Engineering a minibinder against a DUF1795 domain-containing protein

The target, a DUF1795 domain-containing protein from Cyanobacteriota: MISVSACAANPPLNNWKIYQNPRYGFTFPYPDQWQAQPPPENQDGQIFSHPDRPEIQIQGFAQSQVELNGLHDGSNFITNQGIKGLLTPTLETTTSRLTLRIYSNQVYYVWEGRSPSSEFAQYYPLFEQIAREYTIP

The starting binder, 87 residues long: MSLFEEKEKKLKEMGFSDEQTYYVMIMTFSALLQLDPDDEELIKAEDETVKKFDELIKEGKIDLEYYLEDYKYVLEKYKKRIEKRKQ

Predicted starting complex, target first:
């Protein structure tokens, strides 16, 4: 049934896994069926793709020694860890994304969920749920 | 068409519910105004979105257990921007 396509396109989540970045220590949950892409050699992040729809992805990356002059109180979102961040939906013609940005102790953390724009409303609750559970060390 | 109406229409066309539409809008305008606090189109759009979200709260159409703390935080930033403009 098309009304249950949210269950098929957003399968019921019976299991979550937690990714912890070995270099920067940030974490986020991901559905256990999603597939990790090969990580970069510098270990600054990780991409996970929907198993049947590789264009539907979540990822997290970080960069150290970043100076953010004048933007340190730019936030509109609080994670369950209590960390303030800037959560920005970007709605484009083909692809849309939800991006969480956190700056802490000179490390700039960026997490993002993306999907085709035609399905973004369907995936947005999943992406926001993951962003809410994002942690930093 | 106003910036509020453009974003409202786009989100609803993408399939967002009323609750999600205005929540996404208030988060978006809050973020943009923290970077460009004097943009008059954004100011107007934020004002209209806050008014609309408050209406939905009064009508019982917002999941307050989920959204209330984020909304309070965004409202705090909104009020600070309003007070700064008066100075």
């Amino acid at each position: 049934m098309i009304s249950v396509s949210a269950c098929a396109a957003n399968p019921p989540l019976n299991n979550w896994k937690i990714y912890q970045n070995p270099r920067y220590g940030f974490t986020f949950p991901y559905p256990d069926q999603w597939q990790a892409q090969p990580p970069p050699e510098n270990q600054d992040g990780q991409i996970f793709s929907h198993p049947d729809r590789p264009e539907i992805q979540i990822q997290g990356f970080a960069q150290s020694q970043v100076e953010l002059n004048g933007l340190h109180d730019g936030s509109n979102f609080i994670t369950n860890q209590g960390i303030k961040g800037l959560l920005t939906p970007t709605l484009e013609t083909t692809t849309s994304r939800l991006t969480l940005r956190i700056y802490s102790n000179q490390v700039y953390y960026v997490w993002e969920g993306r999907s085709p724009s035609s399905e973004f409303a369907q995936y947005y609750p999943l992406f926001e749920q993951i962003a809410r559970e994002y942690t930093i060390p | 068409m106003s910036l509020f109406e453009e974003k409202e229409k786009k989100l609803k066309e993408m399939g967002f519910s009323d609750e999600q539409t205005y929540y996404v809008m208030i988060m978006t305008f809050s973020a943009l105004l923290q970077l460009d606090p004097d943009d008059e189109e954004l100011i107007k759009a934020e004002d209209e979105t806050v008014k609309k979200f408050d209406e939905l709260i009064k009508e019982g159409k917002i999941d307050l257990e989920y959204y209330l703390e984020d909304y309070k935080y965004v409202l705090e930033k909104y009020k600070k921007r309003i007070e700064k403009r008066k100075q």

The site spans target strands and a helix. Binder K10, L11 and M14 gather around target L91, while binder F16 meets the helical target residues F120, A121 and Y124. The binder's second helix runs past target P89, N76 and L86, and its fourth faces target S75 to I78, E128 and R132. All structures and outcomes here are computed predictions, not laboratory measurements. Each variant is made from, and compared with, the best design so far, called the incumbent.

1. Predicted affinity for the K10W, A31N variant goes down sharply. In the incumbent, K10 hydrogen-bonds to the backbone of target L91 and A31 rests against target L86. The variant has no reliable pose. Asparagine may be too large for the alanine's place, but the tryptophan could equally be responsible.

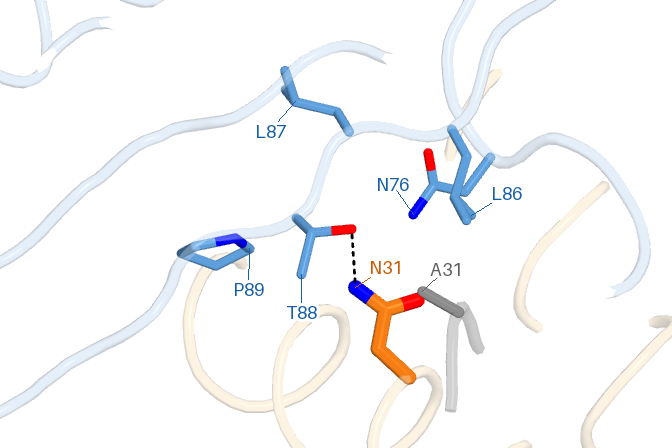
A31N near target L86 and T88, with the old side chain gray, the new one orange and target residues blue. Here and below, any dashes link polar atoms that lie close in one sampled model; the description keeps to bonds found in a majority of the models.

2. For F16I with Q34K, the predicted verdict is a greatly impaired binder. Loop residue F16 originally lies against target F120, A121 and Y124, and Q34 hydrogen-bonds to the backbone of target S75. Both interactions may suffer, although the variant cannot be placed with confidence.

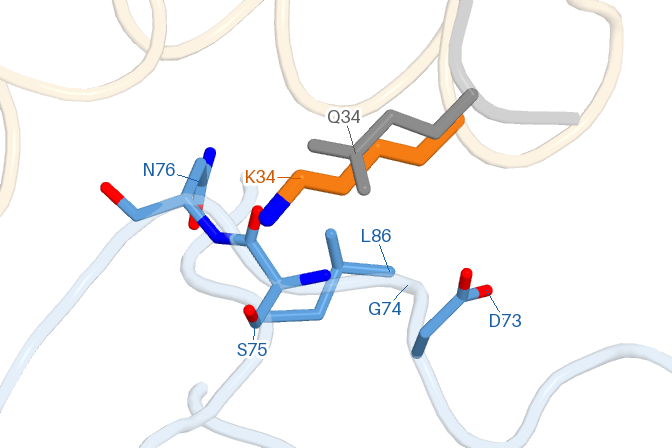
Q34K, laid onto the incumbent's pose, near target G74, S75 and N76.

3. F16M with V24A is flagged for a large drop in predicted affinity. Both original residues touch target Y124, and V24 also meets target P89. No dependable pose emerges, but removing a ring and two methyl groups plausibly hollows out this hydrophobic cluster.

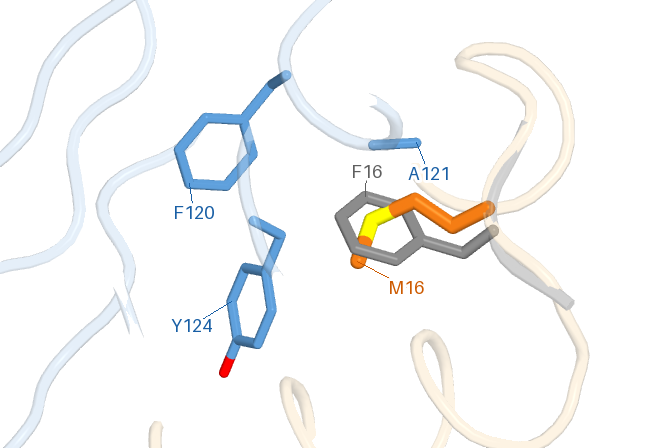
F16M beside target F120, A121 and Y124.

4. In the presence of A31Y and Y73T, modelled binding appears diminished. Y73 originally spans target S75, N76, I78 and K84. Threonine probably lacks that reach, and tyrosine at 31 may crowd target L86, though the new contacts are uncertain.

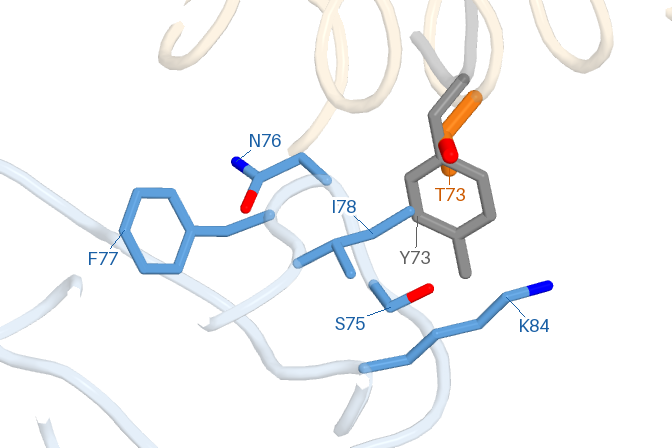
Y73T beside target S75, N76, I78 and K84.

5. Predicted affinity for the A31L, D70I variant goes down. D70 touches target F77 and forms a salt bridge with target R132, which isoleucine cannot do. Without a trustworthy pose, lost polarity here and added bulk beside target L86 are both possible causes.

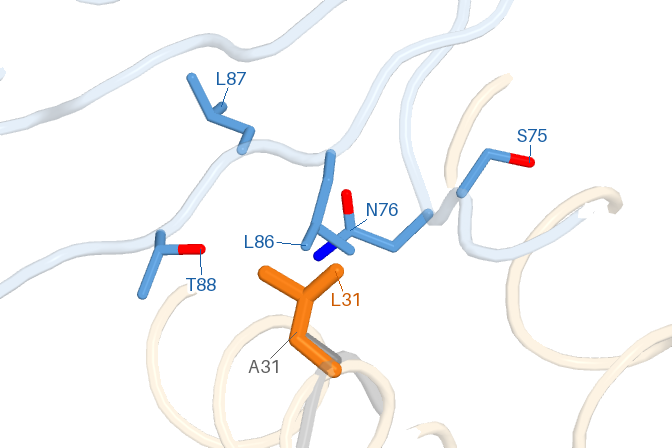
A31L, laid onto the incumbent's pose, near target N76, L86 and T88.

6. For F16Y with K77R, the computed verdict is a severely impaired binder. K77 only grazes target S75, whereas F16 sits against the aromatic patch, where an added hydroxyl may be hard to accommodate. The variant's placement is unresolved, so contacts cannot explain why two conservative changes cost so much.

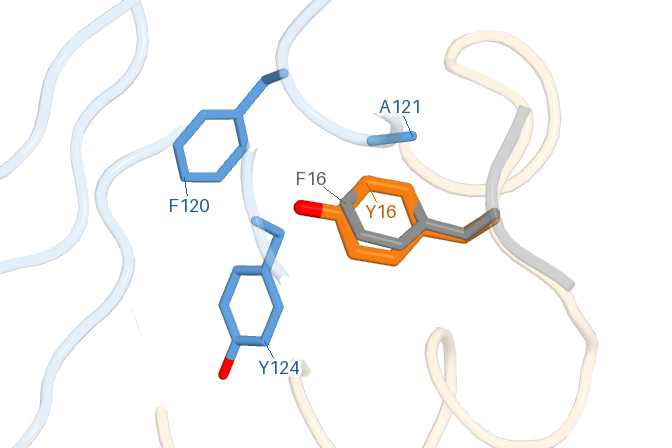
F16Y beside target F120, A121 and Y124.

7. F16M with Q20K registers lower predicted affinity. Q20 scarcely reaches target P125, so suspicion falls on the loss of the F16 ring, although no reliable pose confirms this. The starting design remains the incumbent.

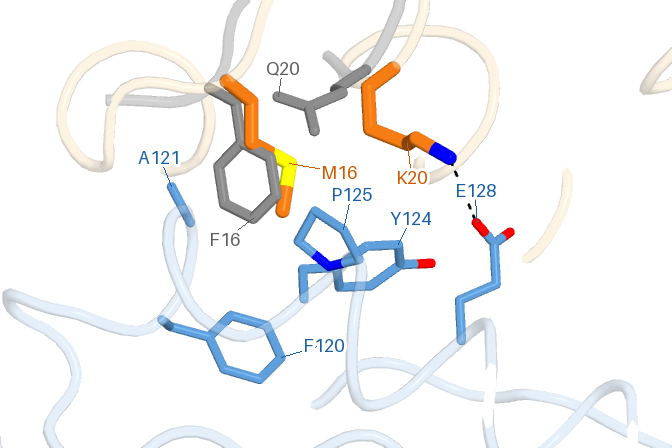
F16M and Q20K near target F120, Y124 and P125.

8. In the presence of Y66D and Y73F, modelled binding appears greatly enhanced. Y66 leans on target E128, whereas D66 has no steady partner. F73 gives up tyrosine's hydrogen bond to target S75 but keeps its packing and adds target F77. A wholly nonpolar ring may settle better here, though neither change is tested alone. Both carry forward in the new incumbent.

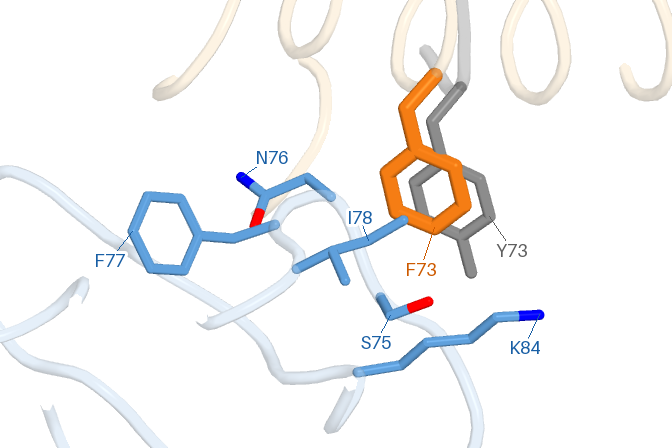
Y73F among target S75, N76, F77, I78 and K84.

9. Predicted affinity for the T28V, A31I variant falls steeply. Position 28 still touches target P89, and I31 adds target N76 to alanine's contacts with target L86 and T88. However, binder K10 loses its packing against target L91, and binder Q34 against target G74 and L86. The larger residue at 31 may wedge the surfaces apart.

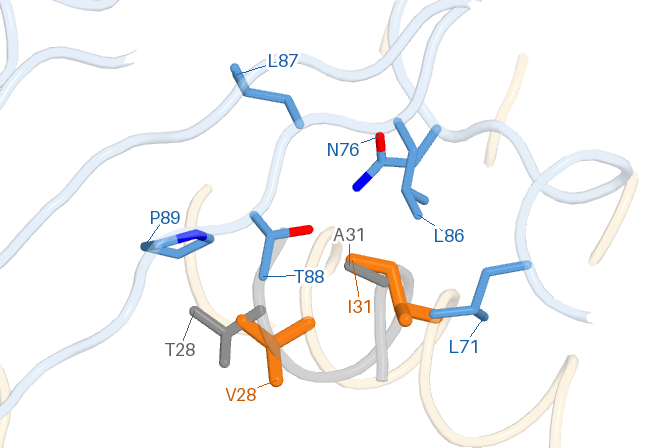
A31I and T28V near target N76, L86, T88 and P89.

10. For M14N with Q20L, the predicted verdict is a much poorer binder. M14 lies across target L91, S117 and F120, while Q20 merely brushes target Y124. Short, polar asparagine seems ill suited to that largely hydrophobic space, but there is no credible pose to inspect.

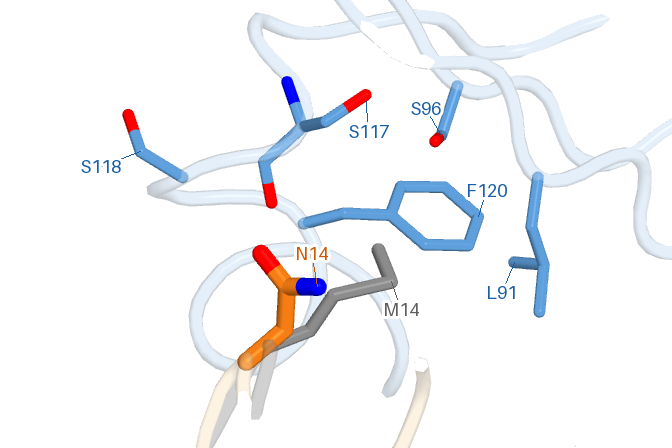
M14N, laid onto the incumbent's pose, near target L91, S117 and F120.

11. M14L with M27Q is flagged for a large loss of predicted affinity. L14 retains target S117 but loses target L91 and F120. Q27 trades methionine's packing against target N76, F77 and L87 for contact with target P89 and hydrogen bonds to target Y124 and E128. The new bonds apparently fail to repay the lost packing.

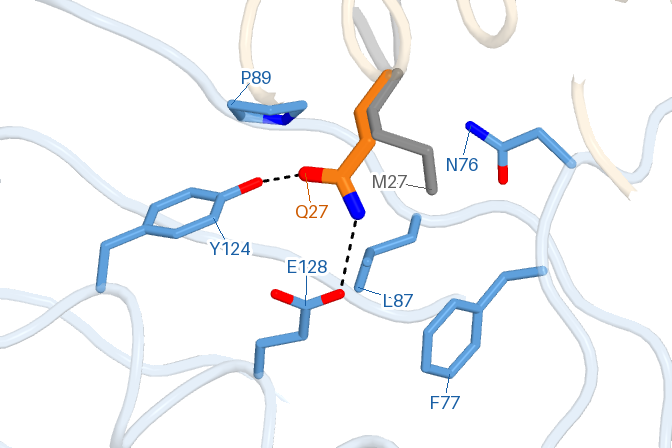
M27Q among target N76, F77, P89, Y124 and E128.

12. With M27H and D70Q present, modelled binding appears enhanced. H27 keeps the bond from its own backbone to target N76, adds one to that residue's backbone, and exchanges target F77 for P89. Q70 surrenders the salt bridge to target R132 but meets target F77 and hydrogen-bonds to the backbone of target I78. Being neutral, it may also relieve repulsion from target E128. Elsewhere, the backbone of binder D66 gains a bond to target R132. The pair carries forward as the new incumbent.

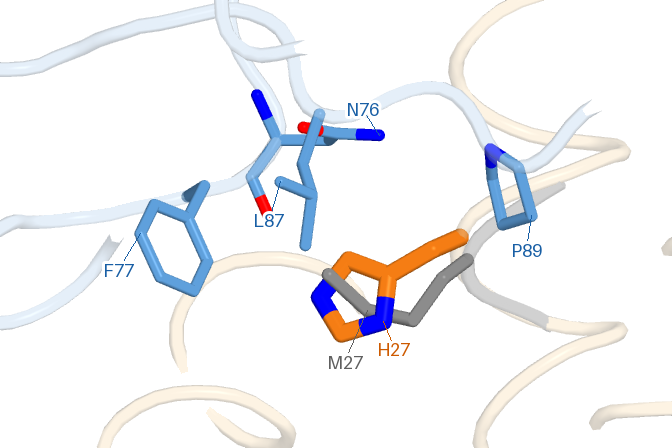
M27H beside target N76, F77, L87 and P89.

13. Predicted affinity for the Y23H, K77Y variant goes down sharply. Y23 hydrogen-bonds to target E128 and R132, but the shorter histidine reaches only E128. Y77 loses lysine's hydrogen bond and packing with target S75. Binder H27, D66 and Q70 also lose contacts, which a new bond from binder S30 to target N76 apparently cannot offset.

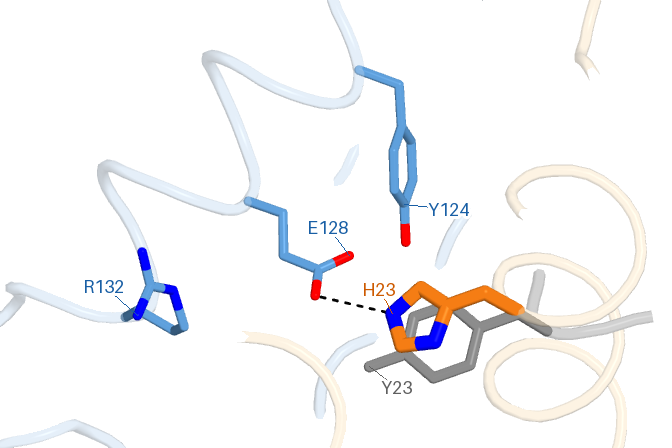
Y23H near target Y124, E128 and R132.

14. For Q70K with K77Y, the computed verdict is an impaired binder. K70 abandons target F77 and I78 and only skims target R132, whose like charge may repel it. Y77 touches target G74 in place of bonding to target S75, so both positions forfeit a hydrogen bond.

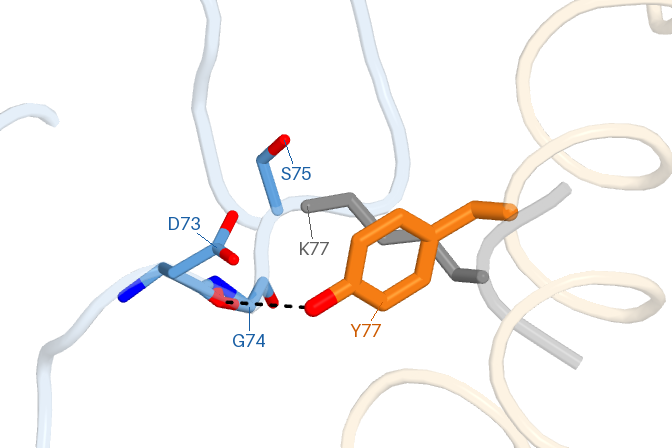
K77Y near target D73, G74 and S75.

15. F73Y with K77I registers a steep decline in predicted affinity. The pose shifts, and neither position keeps steady contact with the surface around target S75. Tyrosine does fit at 73 in the starting design, so its hydroxyl is probably not the whole explanation; losing lysine's hydrogen bond may contribute.

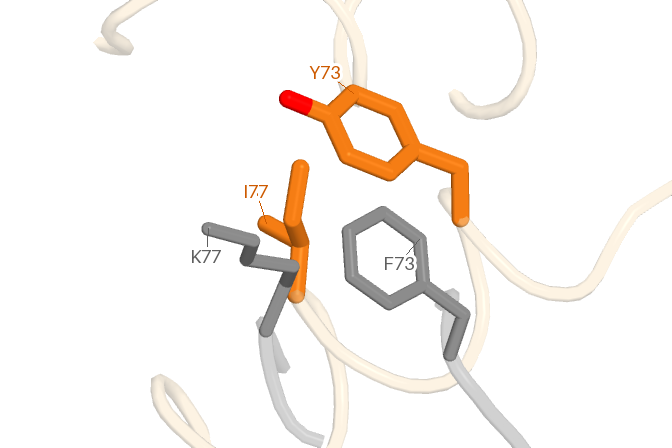
F73Y and K77I, with the old binder laid onto the new pose and no target residue close enough to draw.

16. In the presence of Q20Y and A31L, modelled binding appears greatly diminished. Y20 reaches target Y124 and P125, where glutamine has no lasting contact. Yet L31 keeps target T88 while losing L86, and binder V24 and H27 both lose target P89. Bulk at 31 again seems to unseat the second helix.

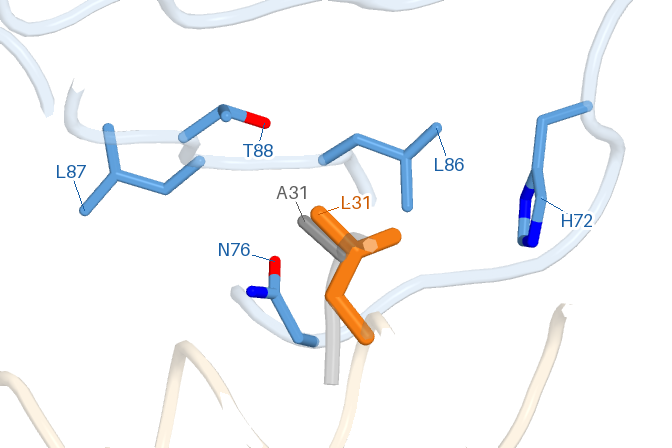
A31L near target N76, L86, L87 and T88.

17. Predicted affinity for the H27F, A31S variant stays about the same. F27 loses histidine's bond to the backbone of target N76 but gains packing with target F77. Small S31 preserves alanine's contacts and hydrogen-bonds to target T88, while binder Q34 and D66 lose hydrogen bonds. Gains and losses appear to cancel, and the incumbent stands.

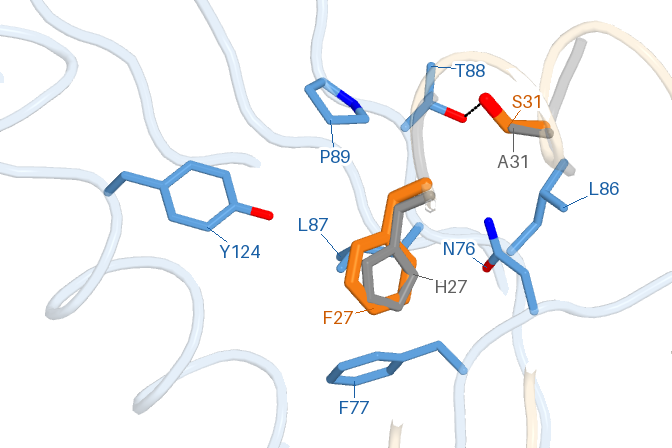
H27F and A31S near target N76, F77, L86 and T88.

The best design is variant 12, which carries M27H, Y66D, D70Q and Y73F and is predicted to bind far better than the start: MSLFEEKEKKLKEMGFSDEQTYYVMIHTFSALLQLDPDDEELIKAEDETVKKFDELIKEGKIDLEDYLEQYKFVLEKYKKRIEKRKQ

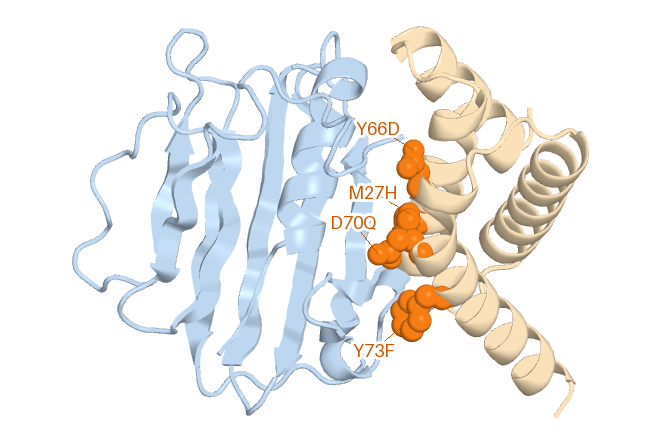
The final complex, with the target pale blue, the binder pale orange and side chains that differ from the start as orange spheres.

The predictions favor a binder that covers target L91, F120 and Y124 with hydrophobic side chains, notably methionine at 14 and phenylalanine at 16. Along the second helix, they favor tyrosine at 23 to reach target E128 and R132, valine at 24, a histidine or phenylalanine ring at 27, and a residue as small as alanine or serine at 31. Along the fourth, they favor neutral, polar glutamine at 70, phenylalanine at 73 together with aspartate at 66, and lysine at 77 to bond with target S75.

Because the changes come in pairs, each preference is an inference. Together, the predictions advise against enlarging binder position 31, replacing binder M14, F16 or K77, or gaining a peripheral contact at the expense of packing against target L86 to L91.